Engineer: The target is the Paenibacillus BTB/POZ domain-containing protein KCTD9, possibly just one domain of it. The site spans a row of strands and a loop near the N-terminus.

Target sequence: MSKKKKTMAIEAPILPIELPVLEQTELQSHAFFEMGIIQDCVWDGQQARKVIFDKIIFKNVTFTETALNEVELTDVIFDKCDLSNADFSDAIIHRTVFKNCKMIGMNLTGATLRNMIWKDNLADYSNFRMSDMKQVSFQDNSMGKSDFSFAKLQKLELFQCQIDQAQFSNTKLAGLDLSTCEFNGIAVAPEDLKDCVISREQAYVFVALFGLILKE

Starting nanobody: EVQLVESGGGLVQAGGSLRLFCAASGFSVEYSFTAWLRQAPGKRREWVADILLIDFTYYADSVKDRFTISRDNAKNTVSLQMNSLKPEDTAIYFCARSNYFDLRTDGGDLSLYAYWGQGTQVTVSS

Predicted complex (target, then binder):
């Protein structure tokens, strides 16, 4: 393979060989869902705190405007789900994949994120403020106007994401490679950019940080 | 217990085709990272192709457009269709499972693979 070898390995969800389709039920605070497939259901506009999902596959489930504060996710897959404006603030999330999801305005403020892949999602306006990320990869997402302010980023990857107008205020970007991403501007402080990797074509974005006016 | 058993190897003329199969037990091929690797005589083991959950596939440059990885969730098998075979494709082919996602990098880091099959020999004569 001509691709560069990566040192960041992300632990995959650990799922049993067979998972039963679970009957739909209402979300209740402190509920525990284990070992199943939840599919084709509507969980919009609900509120539940400290719900636990362990070894669950969500297929075509909607959570629009649903609050799942302090949700715990372990070994979970979201496939073709709609989480627009869902509130997962203060979540604890391990070995979880979001793929082909709509996540516009999703709130992950204060979340602890470990071993995650976010692929092919529409995630504009998503909120990762004050999140703590380790071994997390965002691949091929639309993430315009997303918020990563006050975040702790360790072994984060952004690959081929659209991040125009994303916020990185008070977030150190050392080691982050932005060169494959699309943006005309991001909010970041110069002191947080040390060792951040950009492409030559992106350099103009950072000129405004120094008060320069770029003439067309 | 996790097990992987390869089959379908053999002798074939250059330009020919073979289909390899990997029968998995103890885990779901649908929800896991499964790869094919190969080891030619005198060479290090190298990654060939992988298939990830939700049918995302990836190929080494040397086999791109000639090989197709796929899976059959009902039979819990992963297969590798090999077309337009060349003598340099001669190798022992291994099916392996990773506990890790590696969606965009080559799978050449063998430490990613926790479980291995015994391998199946493919010999391509000129």
């Amino acid at each position: 393979m001509s691709k560069k070898k990566k040192t960041m390995a992300i632990e995959a969800p650990i799922l049993p060989i067979e998972l039963p389709v679970l009957e739909q039920t209402e979300l209740q605070s402190h509920a525990f869902f284990e070992m199943g497939i939840i599919q084709d259901c509507v969980w919009d506009g609900q509120q539940a705190r400290k719900v636990i999902f362990d070894k669950i596959i969500f297929k075509n489930v909607t959570f629009t405007e649903t609050a799942l504060n302090e949700v715990e996710l372990t070994d979970v897959i979201f496939d073709k789900c709609d989480l627009s404006n869902a509130d997962f603030s203060d979540a604890i999330i391990h070995r979880t994949v979001f793929k082909n999801c709509k996540m516009i305005g999703m709130n992950l403020t204060g979340a602890t994120l470990r071993n995650m892949i976010w692929k092919d999602n529409l995630a504009d306006y998503s909120n990762f403020r004050m999140s703590d990320m380790k071994q997390v990869s965002f691949q091929d997402n639309s993430m315009g106007k997303s918020d990563f302010s006050f975040a702790k980023l360790q072994k984060l990857e952004l690959f081929q994401c659209q991040i125009d107008q994303a916020q990185f205020s008070n977030t150190k970007l050392a080691g982050l490679d932005l060169s494959t991403c699309e943006f005309n501007g991001i909010a970041v402080a110069p002191e947080d950019l040390k060792d951040c990797v950009i492409s030559r074509e992106q350099a103009y974005v950072f000129v405004a940080l120094f008060g320069l006016i770029l003439k067309e | 217990e996790v097990q992987l058993v390869e089959s379908g190897g053999g002798l074939v003329q250059a330009g020919g085709s073979l289909r390899l199969f990997c029968a998995a037990s103890g885990f779901s091929v649908e929800y896991s990272f499964t790869a094919w690797l190969r080891q030619a005589p005198g060479k290090r083991r190298e990654w060939v192709a992988d298939i990830l959950l939700i049918d995302f596939t990836y190929y080494a440059d040397s086999v791109k457009d000639r090989f197709t990885i796929s899976r059959d969730n009902a039979k819990n098998t992963v297969s590798l269709q090999m077309n337009s075979l060349k003598p340099e494709d001669t190798a022992i082919y291994f099916c392996a499972r990773s506990n890790y996602f590696d969606l965009r990098t080559d799978g050449g880091d063998l430490s990613l693979y926790a479980y291995w099959g015994q391998g199946t020999q493919v010999t391509v004569s000129s």

Analyst: The structures and outcomes here are all predictions, untested by experiment. Numbering runs sequentially along each chain rather than by an antibody scheme, and "the parent" is the best design so far.

Engineer: The first trial is F101L, in CDR3. Is it an improvement or a regression?

Analyst: The start has no reliable pose, so F101's contacts are unknown. Predicted binding is on par, and the variant can't be placed either.

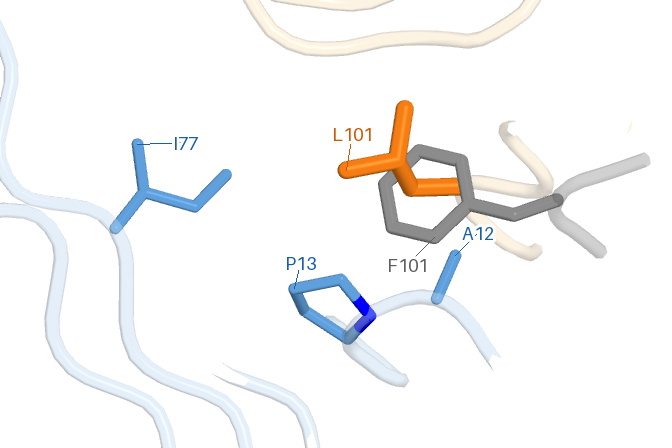
F101L near target A12, P13 and I77, with the old side chain gray, the new one orange and target residues blue. Dashes in these pictures mark polar contacts in a single prediction; only those that persist from model to model count as bonds in the text.

Engineer: How would Y31A, in CDR1, change engagement?

Analyst: Y31's partners are also unknown. Predicted engagement weakens. The ring may matter, but there is no dependable pose to show why.

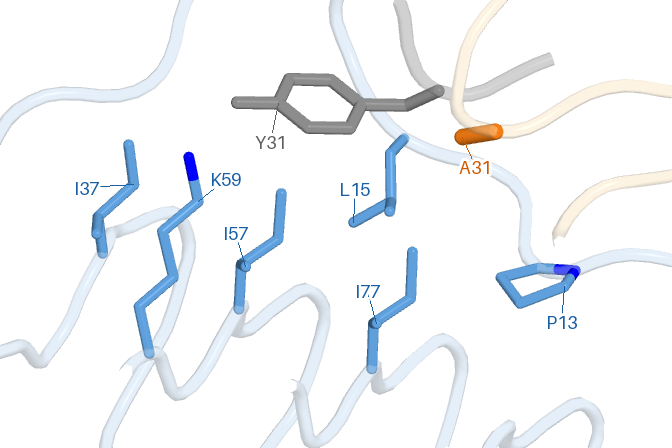
Y31A near target I57, K59 and I77.

Engineer: Which way does G26S/F101V/L103I/L112Y, in CDR1 and CDR3, shift affinity?

Analyst: Neither way; predicted affinity is about the same, and the pose remains uncertain.

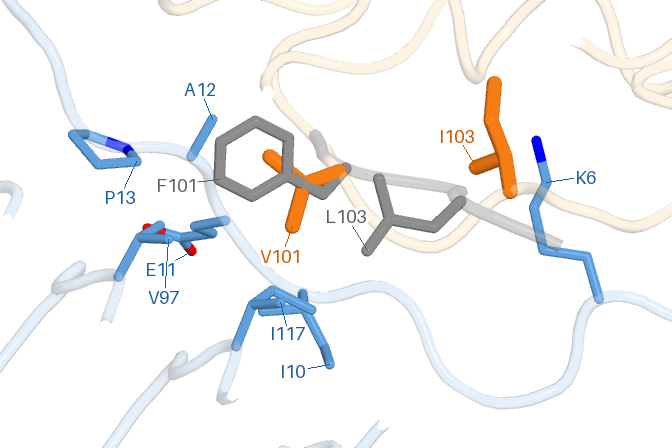
F101V/L103I near target I10, V97 and I117.

Engineer: Is Y59W/F101Y/R104E/T105V, in CDR2 and CDR3, an improvement or a regression?

Analyst: Neither. It is predicted to perform on par, still without a clear pose. The start remains the parent.

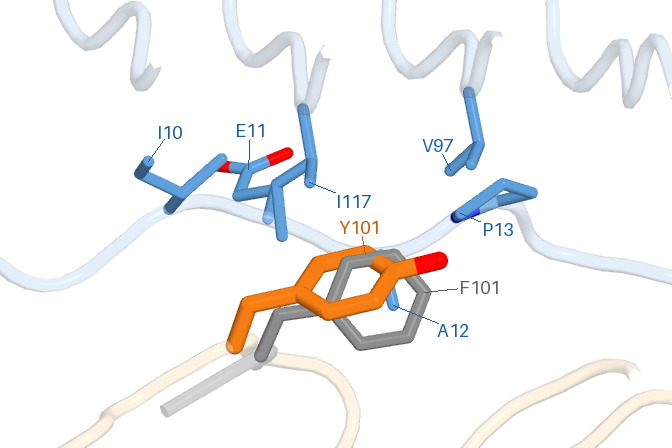
F101Y near target A12, P13 and I117.

Engineer: How would I54L/N99D, in those same loops, change engagement?

Analyst: Neither old residue has assignable contacts. Predicted engagement strengthens, and this becomes the parent. A pose emerges: binder L54 lies against target K99, I117 and K119, with a backbone hydrogen bond to K119, while binder D99 pairs backbones with target A12. Neither substitution can be credited alone.

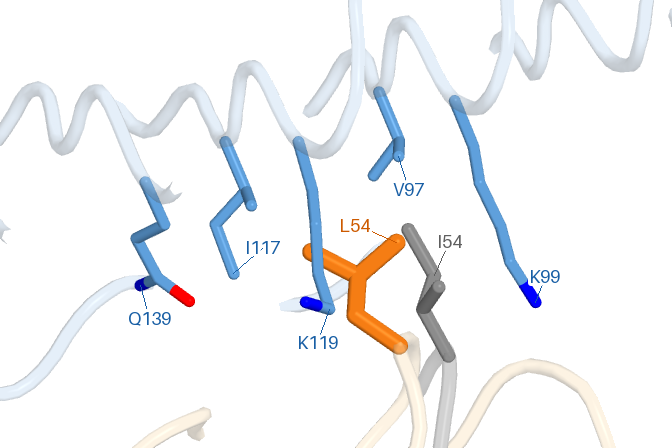
I54L near target K99, I117 and K119.

Engineer: Which way does Y31T shift affinity?

Analyst: Y31 rests against target I57 and I77. Predicted affinity drops sharply, and the pose becomes unreliable. Threonine is probably too short to cover those hydrophobic strand residues.

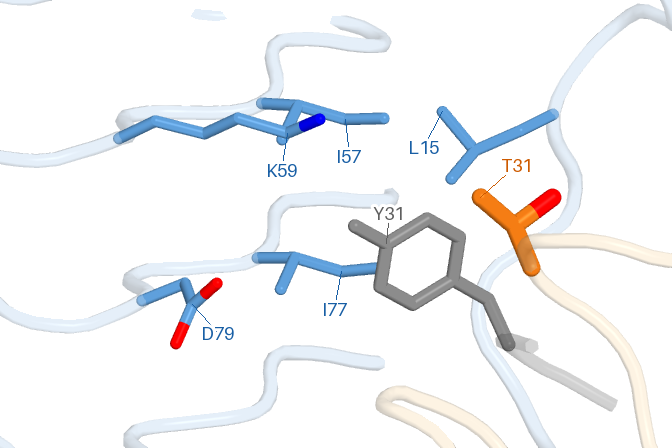
Y31T near target I57, K59 and I77.

Engineer: Is Y100G, in CDR3, an improvement or a regression?

Analyst: Y100 lies along target A9, I10 and E11. The prediction is a large regression, with no settled pose. Glycine removes that packing surface and may make CDR3 too flexible.

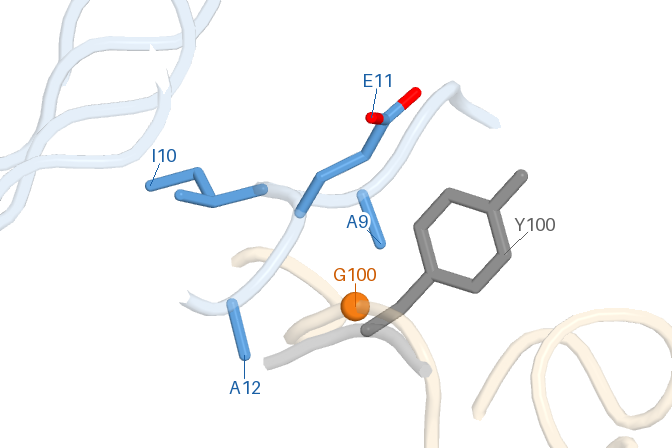
Y100G near target A9, I10 and E11.

Engineer: How would F101Q change engagement?

Analyst: F101 pairs backbones with target I10 and nestles among I10, A12, P13 and I117. Predicted engagement weakens greatly, and the binder can no longer be placed. A polar amide presumably suits this hydrophobic patch poorly.

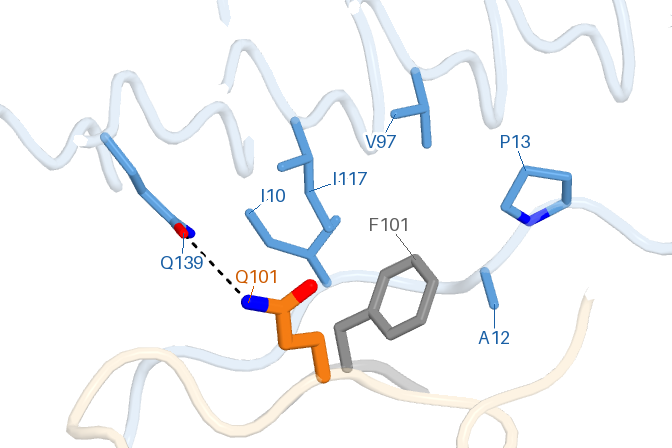
F101Q near target I10, P13 and I117.

Engineer: Which way does F33L/F56D/L103F/R104S shift affinity?

Analyst: F33, in CDR1, has no consistent partner, and F56, in CDR2, leans on target K119 and Q139. Binder L103 only grazes target Q139 and E157, and binder R104 brushes target T7. Predicted affinity rises, and all four substitutions carry forward.

Binder D56 forms salt bridges with target K99 and K119, though near the like-charged D120. Binder F103 covers target I117 and Q139. Binder L33 still lacks a steady contact, S104 skims target K5 to T7, and binder D102 stops packing against target T7. The charge pairing and aromatic packing plausibly help, but this trial can't separate them.

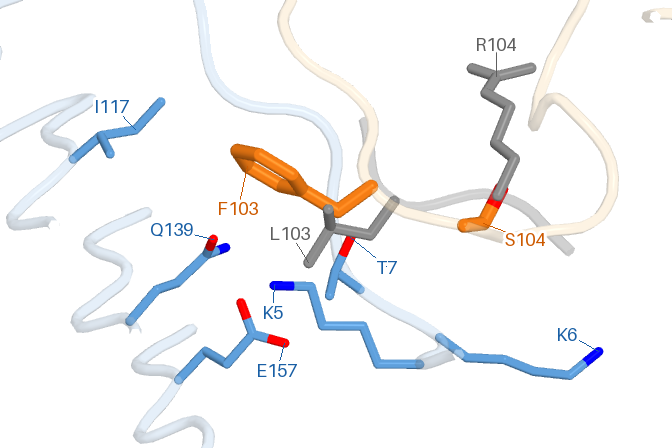
L103F/R104S near target T7, I117 and Q139.

Engineer: Is L53N/Y58Q/S104R/T105V an improvement or a regression?

Analyst: In CDR2, L53 sits against target V97 and Y58 grazes target Q139. In CDR3, S104 skims the target's loop and T105 has no regular partner. A large regression is predicted, without a trustworthy pose. Losing hydrophobic L53 or returning arginine near target K5 and K6 could contribute.

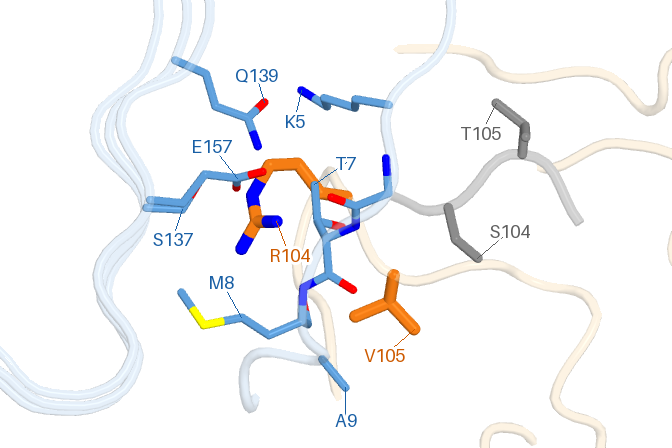
S104R/T105V near target K5, K6 and T7.

Engineer: How would G26Y/D99K change engagement?

Analyst: G26 brushes target I17, and D99 has its backbone bond to target A12. Predicted engagement weakens. The pose shifts, binder Y26 only skims target I17 and E18, and the backbone bond survives. Added positive charge may be unwelcome at this lysine-rich site, but the contacts don't settle it.

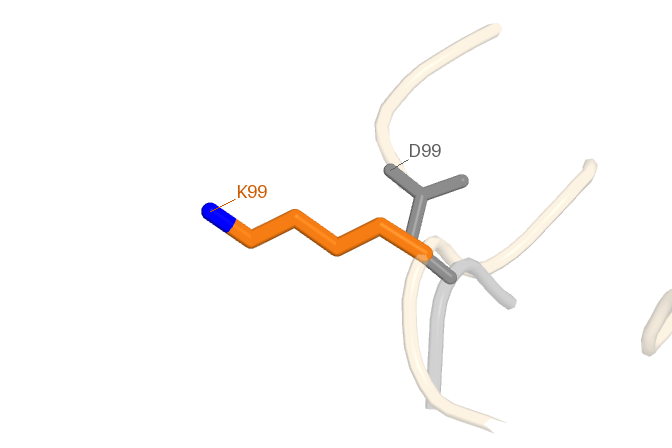
D99K, with no target residue close enough to draw.

Engineer: Which way does D99I alone shift affinity?

Analyst: D99's only contact is that bond to target A12. Predicted affinity drops. Yet the bond persists, binder S28 gains contact with target I17, and binder F103 gains packing and a backbone bond with target K6. These contacts don't explain the loss.

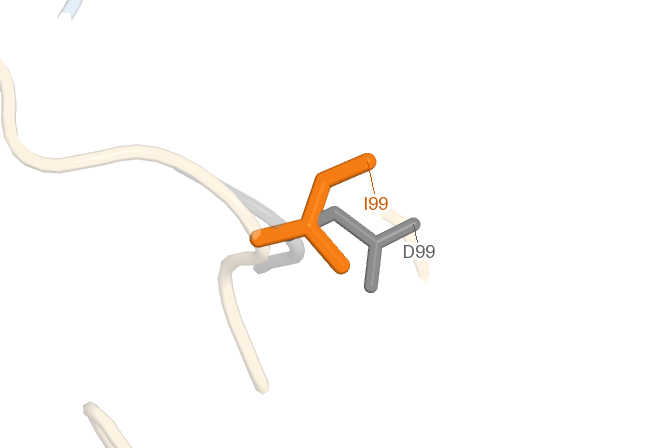
D99I, with no target residue within drawing range.

Engineer: Is Y31G/F103D an improvement or a regression?

Analyst: Y31 covers target I57 and I77 and hydrogen-bonds to K59; F103 covers target I117 and Q139. It is a large predicted regression, leaving the pose unresolved. Removing both rings probably costs hydrophobic packing, though their shares are unknown.

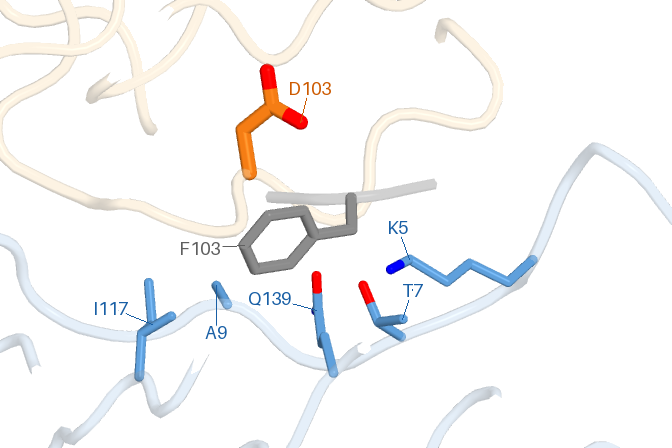
F103D near target T7, I117 and Q139.

Engineer: How would D99N/F103L change engagement?

Analyst: D99 bonds to target A12, and F103 meets target I117 and Q139. Restoring both starting residues weakens predicted engagement. Binder N99 keeps the backbone bond, but L103 finds no lasting contact. The lost ring, the lost charge or both may be responsible.

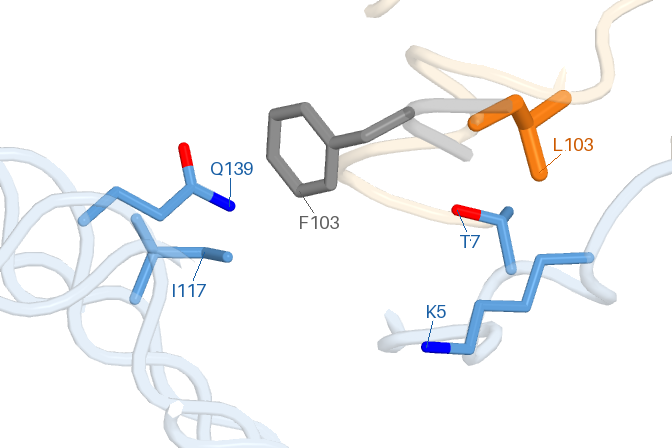
F103L near target I117 and Q139.

Engineer: Which way does L54T/D56N shift affinity?

Analyst: In this parent, L54 touches target D79 and K99, with a backbone bond to the latter, and D56 bridges target K99 and K119. Predicted affinity falls steeply. Binder T54 now contacts target K119, and N56 hydrogen-bonds to it. Target K99 bonds to the backbone of binder L53 but lies near the like-charged binder R71. Losing the salt bridges is a likely cause, though threonine may contribute.

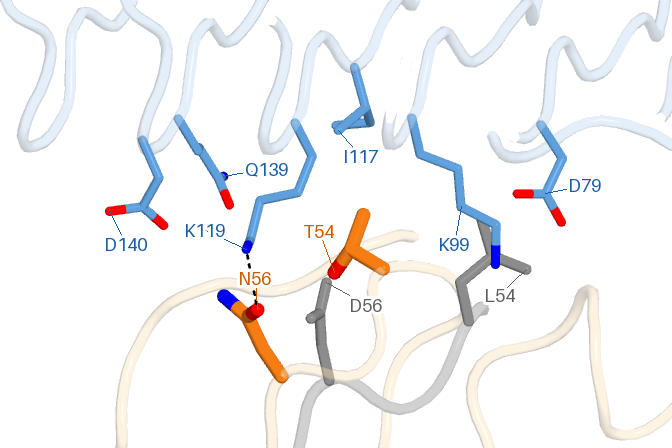
L54T/D56N near target D79, K99 and K119.

Engineer: Is L54I an improvement or a regression?

Analyst: L54 still lies against target D79 and K99. Restoring the starting isoleucine is a large predicted improvement, and it is kept. Binder I54 contacts target D79, binder L53 gains packing and a backbone bond with target K99, and binder D102 hydrogen-bonds to target T7. The beta-branched side chain may seat CDR2 better. This suggests N99D drove the earlier I54L/N99D gain, although the surrounding residues have since changed.

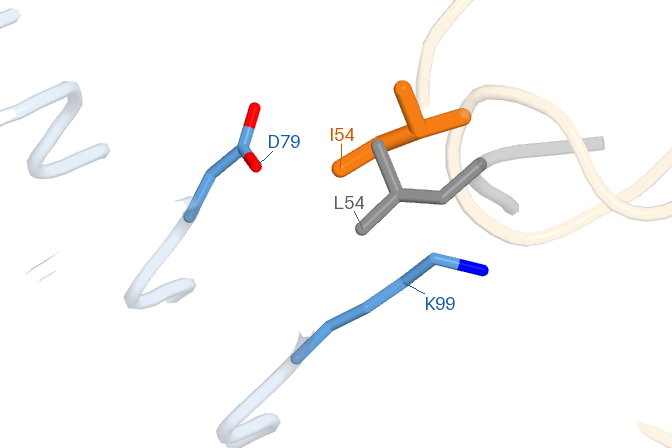
L54I near target D79 and K99.

Engineer: Which design ranks best overall?

Analyst: That one, which differs from the start by F33L/F56D/N99D/L103F/R104S. It ranks far above the start and has a confidently predicted interface.

Its sequence: EVQLVESGGGLVQAGGSLRLFCAASGFSVEYSLTAWLRQAPGKRREWVADILLIDDTYYADSVKDRFTISRDNAKNTVSLQMNSLKPEDTAIYFCARSDYFDFSTDGGDLSLYAYWGQGTQVTVSS

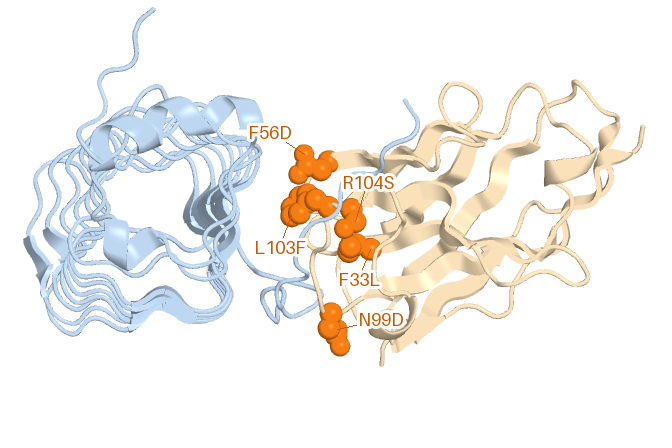
The whole complex, with the target pale blue, the binder pale orange and side chains that differ from the start as orange spheres.

Engineer: What does this target want from a binder?

Analyst: The predictions favor a CDR3 that follows the target's N-terminal loop, with binder D99, F101 and T105 pairing backbones with target A12, I10 and K5. They favor aromatic rings on hydrophobic surfaces: Y31 on target I57 and I77, Y100 along the loop, and F101 and F103 around target I117. In CDR2, they favor leucine at 53 against target V97, and isoleucine over leucine at 54.

Acidic side chains meet the target's lysines. Binder D56 pairs with target K99 and K119, while binder E30, D55 and D106, never varied here, pair with target K59, K99 and K6, respectively. Aspartate is also preferred at binder position 99, though its contacts don't say why.

The predictions argue against replacing the interface rings with small or polar residues and, on evidence from combined substitutions only, against neutralizing D56 or adding positive charge to CDR3.